# Design review: a nanobody against the CapF C-terminal domain-containing protein

The target is the capsular polysaccharide assembling protein CapF C-terminal domain-containing protein from Micromonosporaceae.

Target sequence, possibly one domain of the protein: MTPGFEITVEAEAGDPRGLAHSVSPKALAELGGVADVHLMTVVPGAVRGNHAHARKWEILAALHSDEWELHWCEPGGAPQHRTFTGRGSVTVMVPPFVAHAVRNTGAADLTLTTLSPVAYDIDDPDIIPAPLT

Starting nanobody, numbered sequentially along the chain: QVQLVESGGGLVQPGGSLRLSCAASGFPFSDYMINWYRQVPGQGLEWVTSIYVKDNTIYADSVKGRFTVSRDNPKSTVSLQMNSLKPEDTGVYYCMANDVGSFTDFHWGQGTQVTVSS

Here is the predicted structure of the unmutated complex.
Amino acid sequence: MTPGFEITVEAEAGDPRGLAHSVSPKALAELGGVADVHLMTVVPGAVRGNHAHARKWEILAALHSDEWELHWCEPGGAPQHRTFTGRGSVTVMVPPFVAHAVRNTGAADLTLTTLSPVAYDIDDPDIIPAPLT
Amino acid sequence: QVQLVESGGGLVQPGGSLRLSCAASGFPFSDYMINWYRQVPGQGLEWVTSIYVKDNTIYADSVKGRFTVSRDNPKSTVSLQMNSLKPEDTGVYYCMANDVGSFTDFHWGQGTQVTVSS
């Protein structure tokens, strides 16, 4: 069975120091290597993404302490979204051609990390714009 | 005011060619990716091709080898050369410009009709 778009909400118990998130060995194996890692924040009201990749798979890992939305659209499908609330962590496995965006609807910064099997190349960025939100 | 205006659409027989143009104004054109989409009857909006700020290009599999996108930054224009046209290429073709930083600034044209039919 070929892996596809997948959202995994991590079972986790925070402690007084905060949250920790581990991307599973299974997800890393399905990604097929990691040559690029981006760590970023999404401030309240902001959107990141609004694109798909023509060739590469990507993992999105989110640490959140307030409300945010994941938006996506599979090829040939209808746009979808899912709202996450409270404190938590989420891993999203994104195949090629699946449009995706992250929107911070909360009052706190959202921490987002992306993992890719291919280093970013400004001359061949592998990005197709796909406005979702 | 930002504007994108497509032109060059029309009726053409299968196997024929058309050259679409997208004229842009009101934004720093050379800093933007330019994209072509098409609305095919009975199907949603379909991505066709993109040209990046450094002129590298990417094409949908359905048009690869038949379509060529190019840009002219001094004239703020993008062209789409469409060869070996097929009836399934029929649709309204839109150009869209987006920034390459945050992907938050998307500008669409009004579209130009391409009809491929005997």

All structures and effects described here are computational predictions, and no binding has been measured.

## 1. Val100Leu

Val100, in the binder's CDR3, makes no steady contact with the target. Replacing it with leucine leaves predicted binding about the same. The longer side chain reaches target Ile122 and Pro125, but these contacts bring no clear benefit, and the starting design remains the current lead.

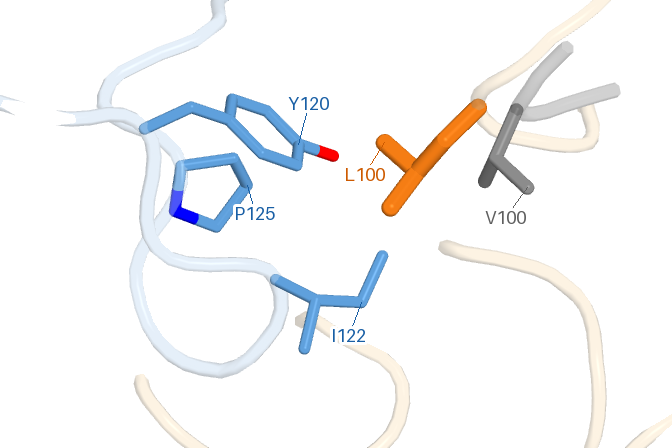
Val100Leu near target Tyr120, Ile122 and Pro125, with the old side chain gray, the new one orange and target residues blue. Here and below, any dashes link polar atoms that lie close in one sampled model; the text follows the consensus of the predictions, so the two can differ.

## 2. Asn56Asp

In CDR2, binder Asn56 hydrogen-bonds to the backbone of target Asp123. With aspartate here, predicted binding is weaker, and the variant cannot be placed on the target with confidence. Aspartate lacks the amide's hydrogen-bond donor and brings a negative charge toward an acidic loop, either of which could be responsible. Asn56 stays.

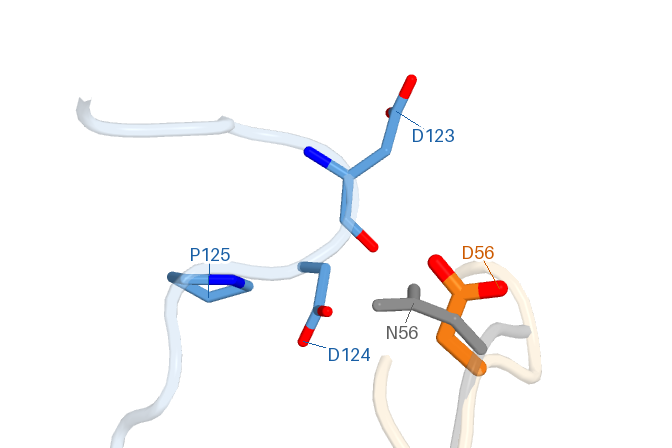
Asn56Asp beside target Asp123, Asp124 and Pro125.

## 3. Lys54Arg

Binder Lys54, also in CDR2, forms a salt bridge with target Asp123. Arginine is predicted to boost binding, and this variant becomes the current lead.

In this model Arg54 lies against target Ile122 instead of making the salt bridge. Binder Asn56 gains a hydrogen bond to the Ile122 backbone, while binder Met96 loses contact with target Pro129. Arginine may suit the site because it keeps a positive charge near the acidic loop and offers a broader surface for packing.

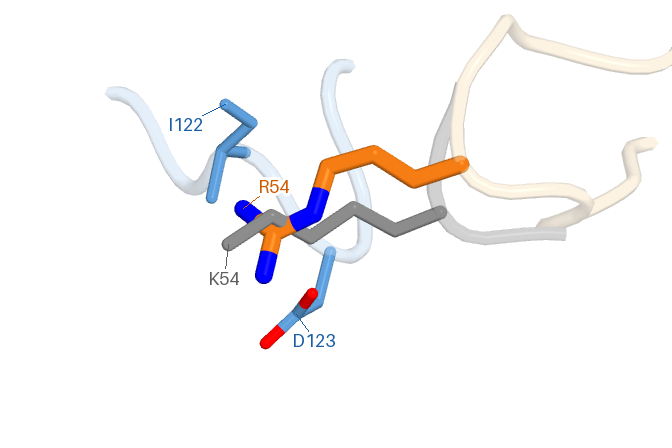
Lys54Arg with target Ile122 and Asp123.

## 4. Thr104Asp

Thr104 in the binder's CDR3 rests against target Val47. The change to aspartate is computed to be unfavorable. Asp104 gives up that contact and only grazes target Asn50. A carboxylate is probably a poor substitute for threonine's methyl group beside a nonpolar residue, and the edit is dropped.

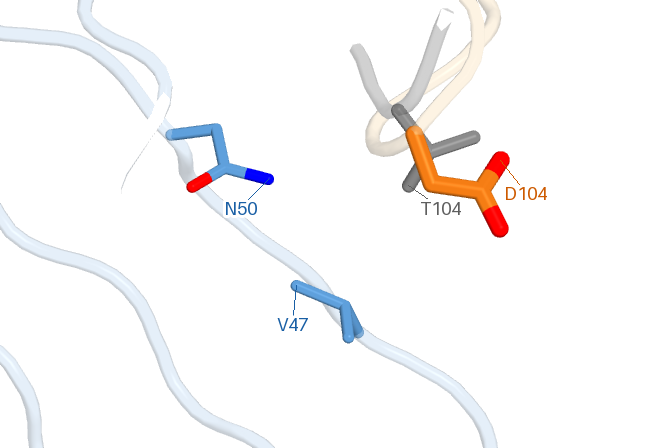
Thr104Asp near target Val47 and Asn50.

## 5. Tyr52Thr

Binder Tyr52, in CDR2, lies against target Pro125 and hydrogen-bonds to the backbone of target Ile127. With threonine, the modelled interface deteriorates sharply, and no reliable binding arrangement emerges. Threonine has a hydroxyl too, but it is probably too short to deliver it to the same place, and it has no ring to cover the proline. Tyr52 is retained.

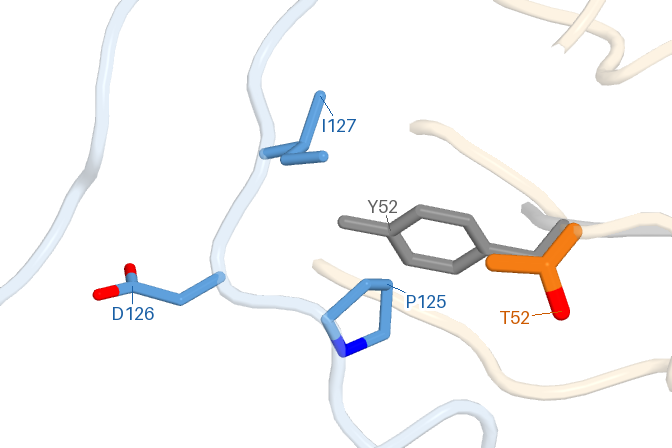
Tyr52Thr with target Pro125, Asp126 and Ile127.

## 6. Tyr52His

Histidine puts a smaller aromatic ring in place of binder Tyr52, which contacts target Pro125 and the Ile127 backbone. The edit is predicted to diminish binding, though less than threonine does, and the current lead stands.

His52 still touches Pro125 but makes no hydrogen bond to Ile127. Binder Asn56 also loses its bond to target Ile122, while binder Met96 regains target Pro129. Together, the two substitutions suggest that a ring does part of the job and that tyrosine's far-reaching hydroxyl does the rest.

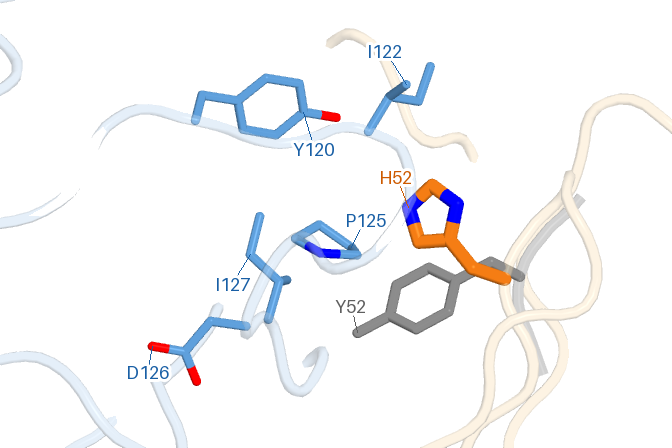
Tyr52His among target Tyr120, Ile122, Pro125, Asp126 and Ile127.

## 7. Phe103Ser

The ring of binder Phe103, in CDR3, contacts target Ile127 and Pro129, and its backbone hydrogen-bonds to target Asn50. With serine, the modelled interface improves. The current lead now carries Lys54Arg + Phe103Ser.

Ser103 keeps the Asn50 bond, hydrogen-bonds to the backbone of target Val47 and Gly49, and nestles against Val47 and Arg48. A small polar side chain apparently fits close to this stretch of backbone, which may outweigh the lost ring contacts. Elsewhere, binder Asn56 now touches and hydrogen-bonds to target Asp124, and binder Met96 returns to Pro129. Binder Arg54 and Asn56 both let go of target Ile122, so the gain may not be purely local.

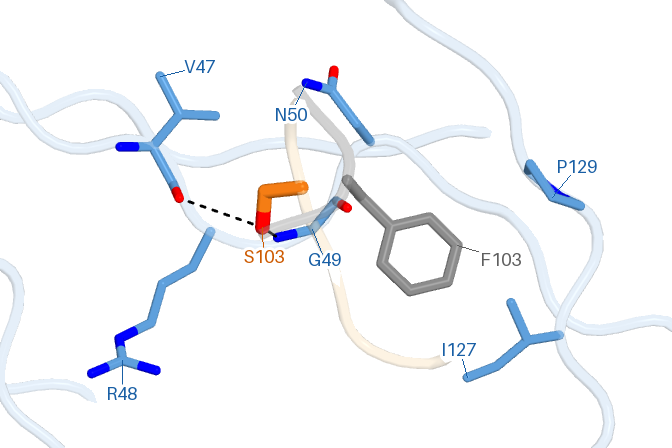
Phe103Ser with target Val47, Arg48, Gly49, Asn50, Ile127 and Pro129.

## 8. Asn35Gln

Asn35 of the binder's CDR1 sits against target Pro129. Lengthening it to glutamine is predicted to be severely damaging, and the complex no longer has a dependable predicted arrangement. The amide chemistry is unchanged, so the likely problem is space: several binder side chains already surround Pro129, and an extra methylene may crowd them. Asn35 stays.

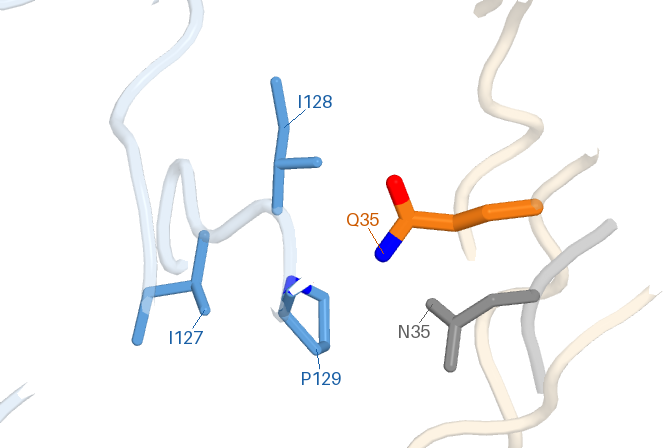
Asn35Gln next to target Ile127, Ile128 and Pro129.

## 9. Phe106Tyr

Binder Phe106, in CDR3, spans target Asn50, Pro129 and Pro131. Predicted binding is weaker with tyrosine, so the edit is not carried forward. Tyr106 gains a hydrogen bond to the Asn50 backbone and still touches Asn50 and Pro131, but loses Pro129. Accommodating the hydroxyl may shift the ring at a cost that the new bond does not repay.

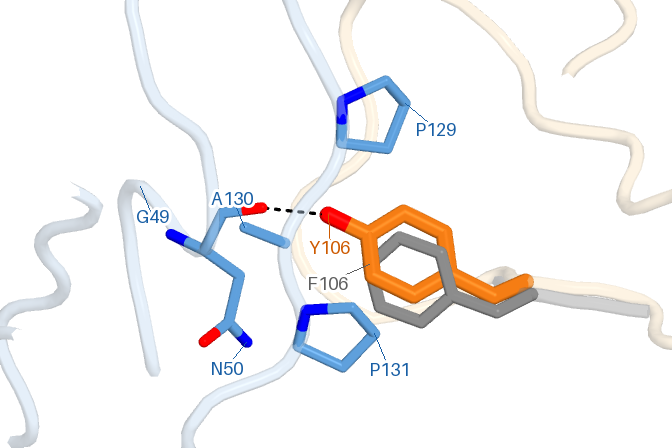
Phe106Tyr with target Gly49, Asn50, Pro129, Ala130 and Pro131.

## 10. Val100Leu

In the current lead, which carries Arg54 and Ser103, binder Val100 touches target Pro125. Leucine in this setting is predicted to be advantageous, and the current lead becomes Lys54Arg + Val100Leu + Phe103Ser.

Leu100 contacts target Ile127, whereas in the first variant it met Ile122 and Pro125 to no clear effect. Plausibly it now covers nonpolar surface vacated by the Phe103 ring, although position 54 also differs between the two backgrounds. An edit that looks neutral can be worth repeating once its neighbors change.

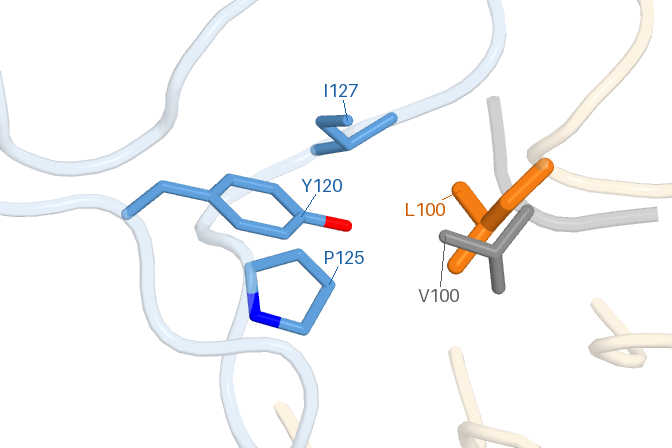
Val100Leu near target Tyr120, Pro125 and Ile127.

## 11. Ser103Tyr

Binder Ser103 touches target Val47 and Arg48, hydrogen-bonds to the Val47 and Gly49 backbone, and binds Asn50 through its own backbone. Tyrosine here is computed to be unfavorable, and serine is kept. Tyr103 lies along Val47, Arg48 and Gly49 and preserves the Asn50 bond, but serine's other hydrogen bonds disappear. A hydroxyl at the far end of a ring presumably cannot stand in for one close to the main chain.

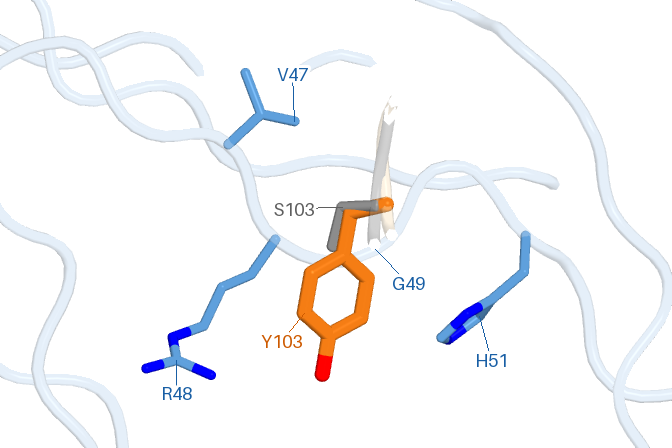
Ser103Tyr beside target Val47, Arg48, Gly49 and His51.

## 12. Phe106Tyr

With Leu100 in place, binder Phe106 still contacts target Asn50, Pro129 and Pro131. Tyrosine in this background is predicted to diminish binding greatly, and Phe106 stays.

Tyr106 again hydrogen-bonds to the Asn50 backbone. This time it keeps both prolines but loses its packing against Asn50, and binder Thr104 comes away from target Val47. In both backgrounds the new bond comes with lost packing, which suggests that the site has little room for the hydroxyl.

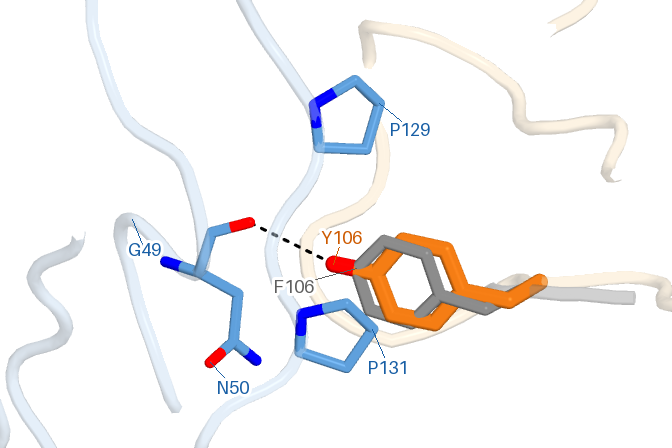
Phe106Tyr with target Gly49, Asn50, Pro129 and Pro131.

## 13. Met33Ile

Met33, in the binder's CDR1, reaches target Pro129. The modelled interface deteriorates when it becomes isoleucine, which holds no consistent contact with the target. Both residues are nonpolar, but the shorter, branched isoleucine probably cannot extend to the proline as flexible methionine does. The current lead is unchanged.

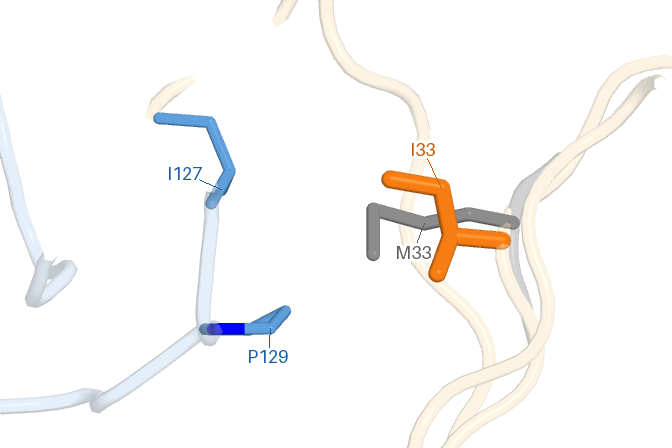
Met33Ile near target Ile127 and Pro129.

## 14. Ile58Leu

Binder Ile58, in CDR2, contacts target Ala54. Leucine is predicted to be tolerated, with no clear gain or loss. Leu58 makes the same contact, and binder Arg54 picks up target Ile122 again. This spot seems to accept either branching pattern, and the current lead keeps isoleucine.

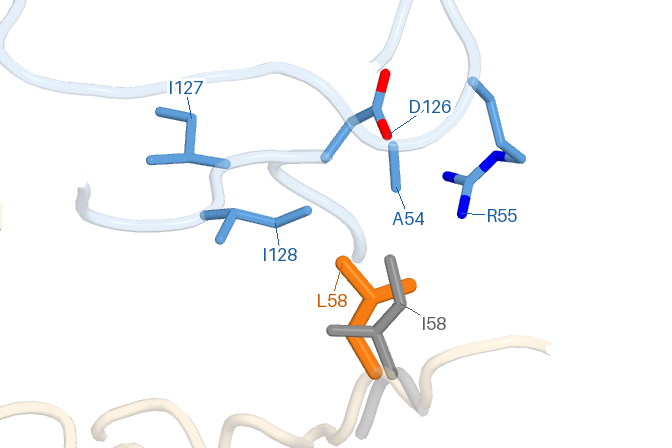
Ile58Leu with target Ala54, Arg55, Asp126, Ile127 and Ile128.

## 15. Phe106Val

Valine replaces the ring of binder Phe106, which bridges target Asn50, Pro129 and Pro131, with a small aliphatic group. Predicted binding is much weaker, and the edit is discarded.

Val106 reaches only Pro131. In addition, binder Ser103 loses its hydrogen bond to target Gly49, and binder Thr104 loses target Val47. The phenyl ring appears both to fill this site and to help position the neighboring CDR3 residues.

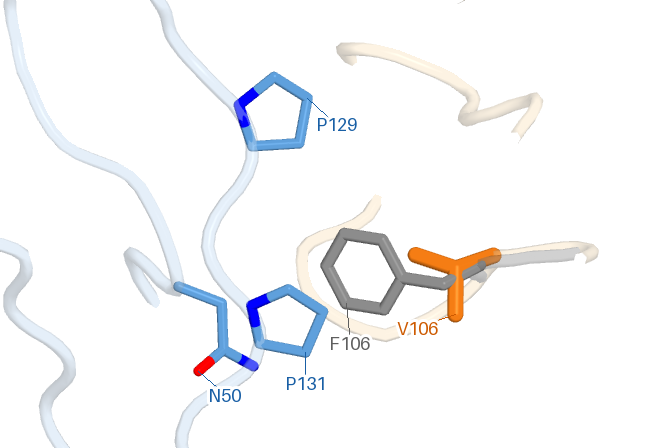
Phe106Val with target Asn50, Pro129 and Pro131.

## 16. Thr104Leu

Binder Thr104, still resting against target Val47, is exchanged for the larger, wholly nonpolar leucine. The edit is predicted to be damaging and is not kept. Leu104 maintains the Val47 contact, but binder Ser103 loses its own packing against Val47 and its hydrogen bond to target Gly49. The added bulk may push the adjacent serine out of position.

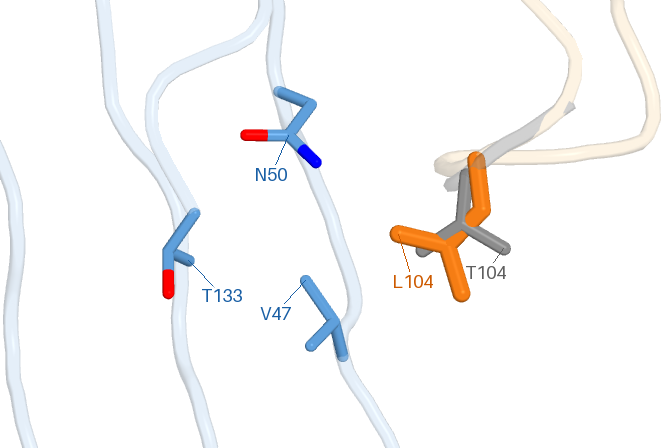
Thr104Leu near target Val47, Asn50 and Thr133.

## 17. Ser103Asp

Binder Ser103 lies along target Val47 to Asn50, with hydrogen bonds to Val47, Gly49 and Asn50. Aspartate leaves predicted binding essentially unchanged, so the current lead retains serine.

Asp103 loses Val47 but touches Arg48 and Gly49 and keeps the bonds to Gly49 and Asn50. No salt bridge with Arg48 appears. Set against phenylalanine and tyrosine, this suggests that the position prefers a short polar residue, with or without a negative charge.

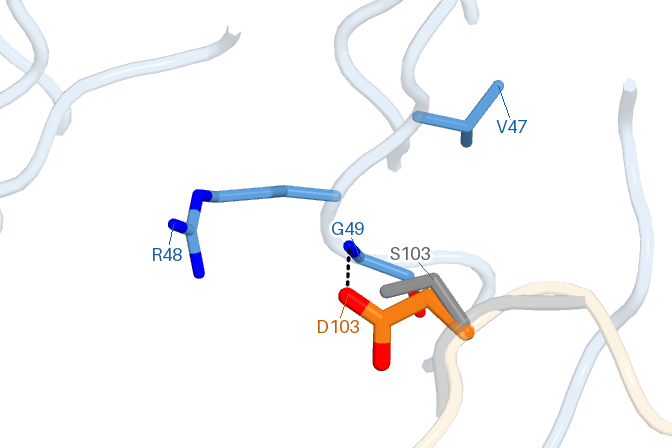
Ser103Asp beside target Val47, Arg48 and Gly49.

## 18. Thr104Ile

Isoleucine preserves the beta-branching of binder Thr104, which contacts target Val47, while replacing its hydroxyl with an ethyl group. This is computed to be unfavorable, and threonine stays. Like leucine, Ile104 keeps the Val47 contact while binder Ser103 loses its bond to target Gly49. Taken with the aspartate result, this suggests a need for a compact, uncharged residue that can touch Val47 without disturbing the loop.

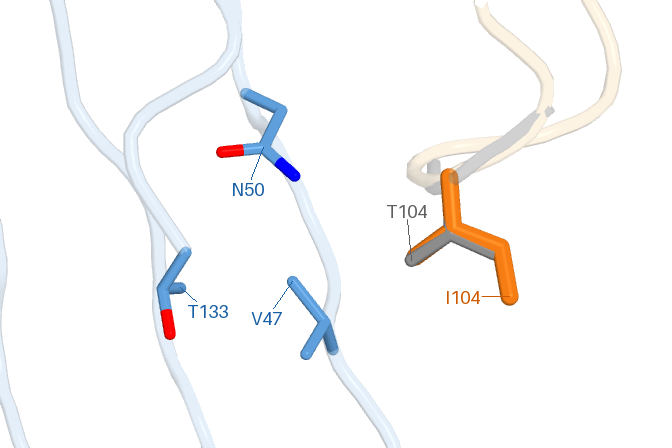
Thr104Ile near target Val47, Asn50 and Thr133.

## The final design and what the target wants

The best design overall is Lys54Arg + Val100Leu + Phe103Ser, from variant 10. Its predicted binding is much stronger than that of the starting nanobody, and its interface is modelled with confidence.

Final sequence: QVQLVESGGGLVQPGGSLRLSCAASGFPFSDYMINWYRQVPGQGLEWVTSIYVRDNTIYADSVKGRFTVSRDNPKSTVSLQMNSLKPEDTGVYYCMANDLGSSTDFHWGQGTQVTVSS

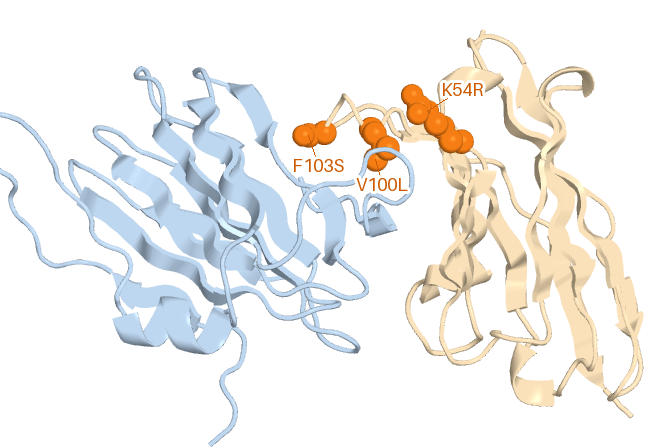
The whole final complex, with the target pale blue, the binder pale orange and the side chains that differ from the start as orange spheres.

The predictions favor a close fit around target Pro129 and Pro131. Binder Met33, Asn35, Met96, Asn98 and Phe106 surround Pro129, and Phe106 also reaches Asn50 and Pro131. From the binder's framework, Tyr37 hydrogen-bonds to the Pro129 backbone, Trp47 contacts Ile128, and Trp108 contacts Pro131. Those framework residues, Met96 and Asn98 remain untested. The preferred side chains are long and flexible at binder position 33, a short amide at 35 and a plain phenyl ring at 106.

Along target Ile122 to Ile127, the models favor tyrosine at binder position 52, for its ring and its hydrogen bond. They favor arginine at 54, which forms a salt bridge with Asp123 in the final model, and neutral asparagine at 56, which bonds to Asp124. Leucine at 100 covers Ile127, with a predicted benefit seen only after Arg54 and Ser103 are in place.

Along target Val47 to Asn50, the predictions favor serine or aspartate at binder position 103 and threonine at 104. Target Ala54 accepts either isoleucine or leucine at binder position 58.

The binder edits the predictions argue against most strongly are lengthening Asn35, removing the ring at 52, and shrinking or hydroxylating Phe106. They also disfavor isoleucine at 33, histidine at 52, a negative charge at 56 or 104, an aromatic ring at 103, and larger nonpolar side chains at 104.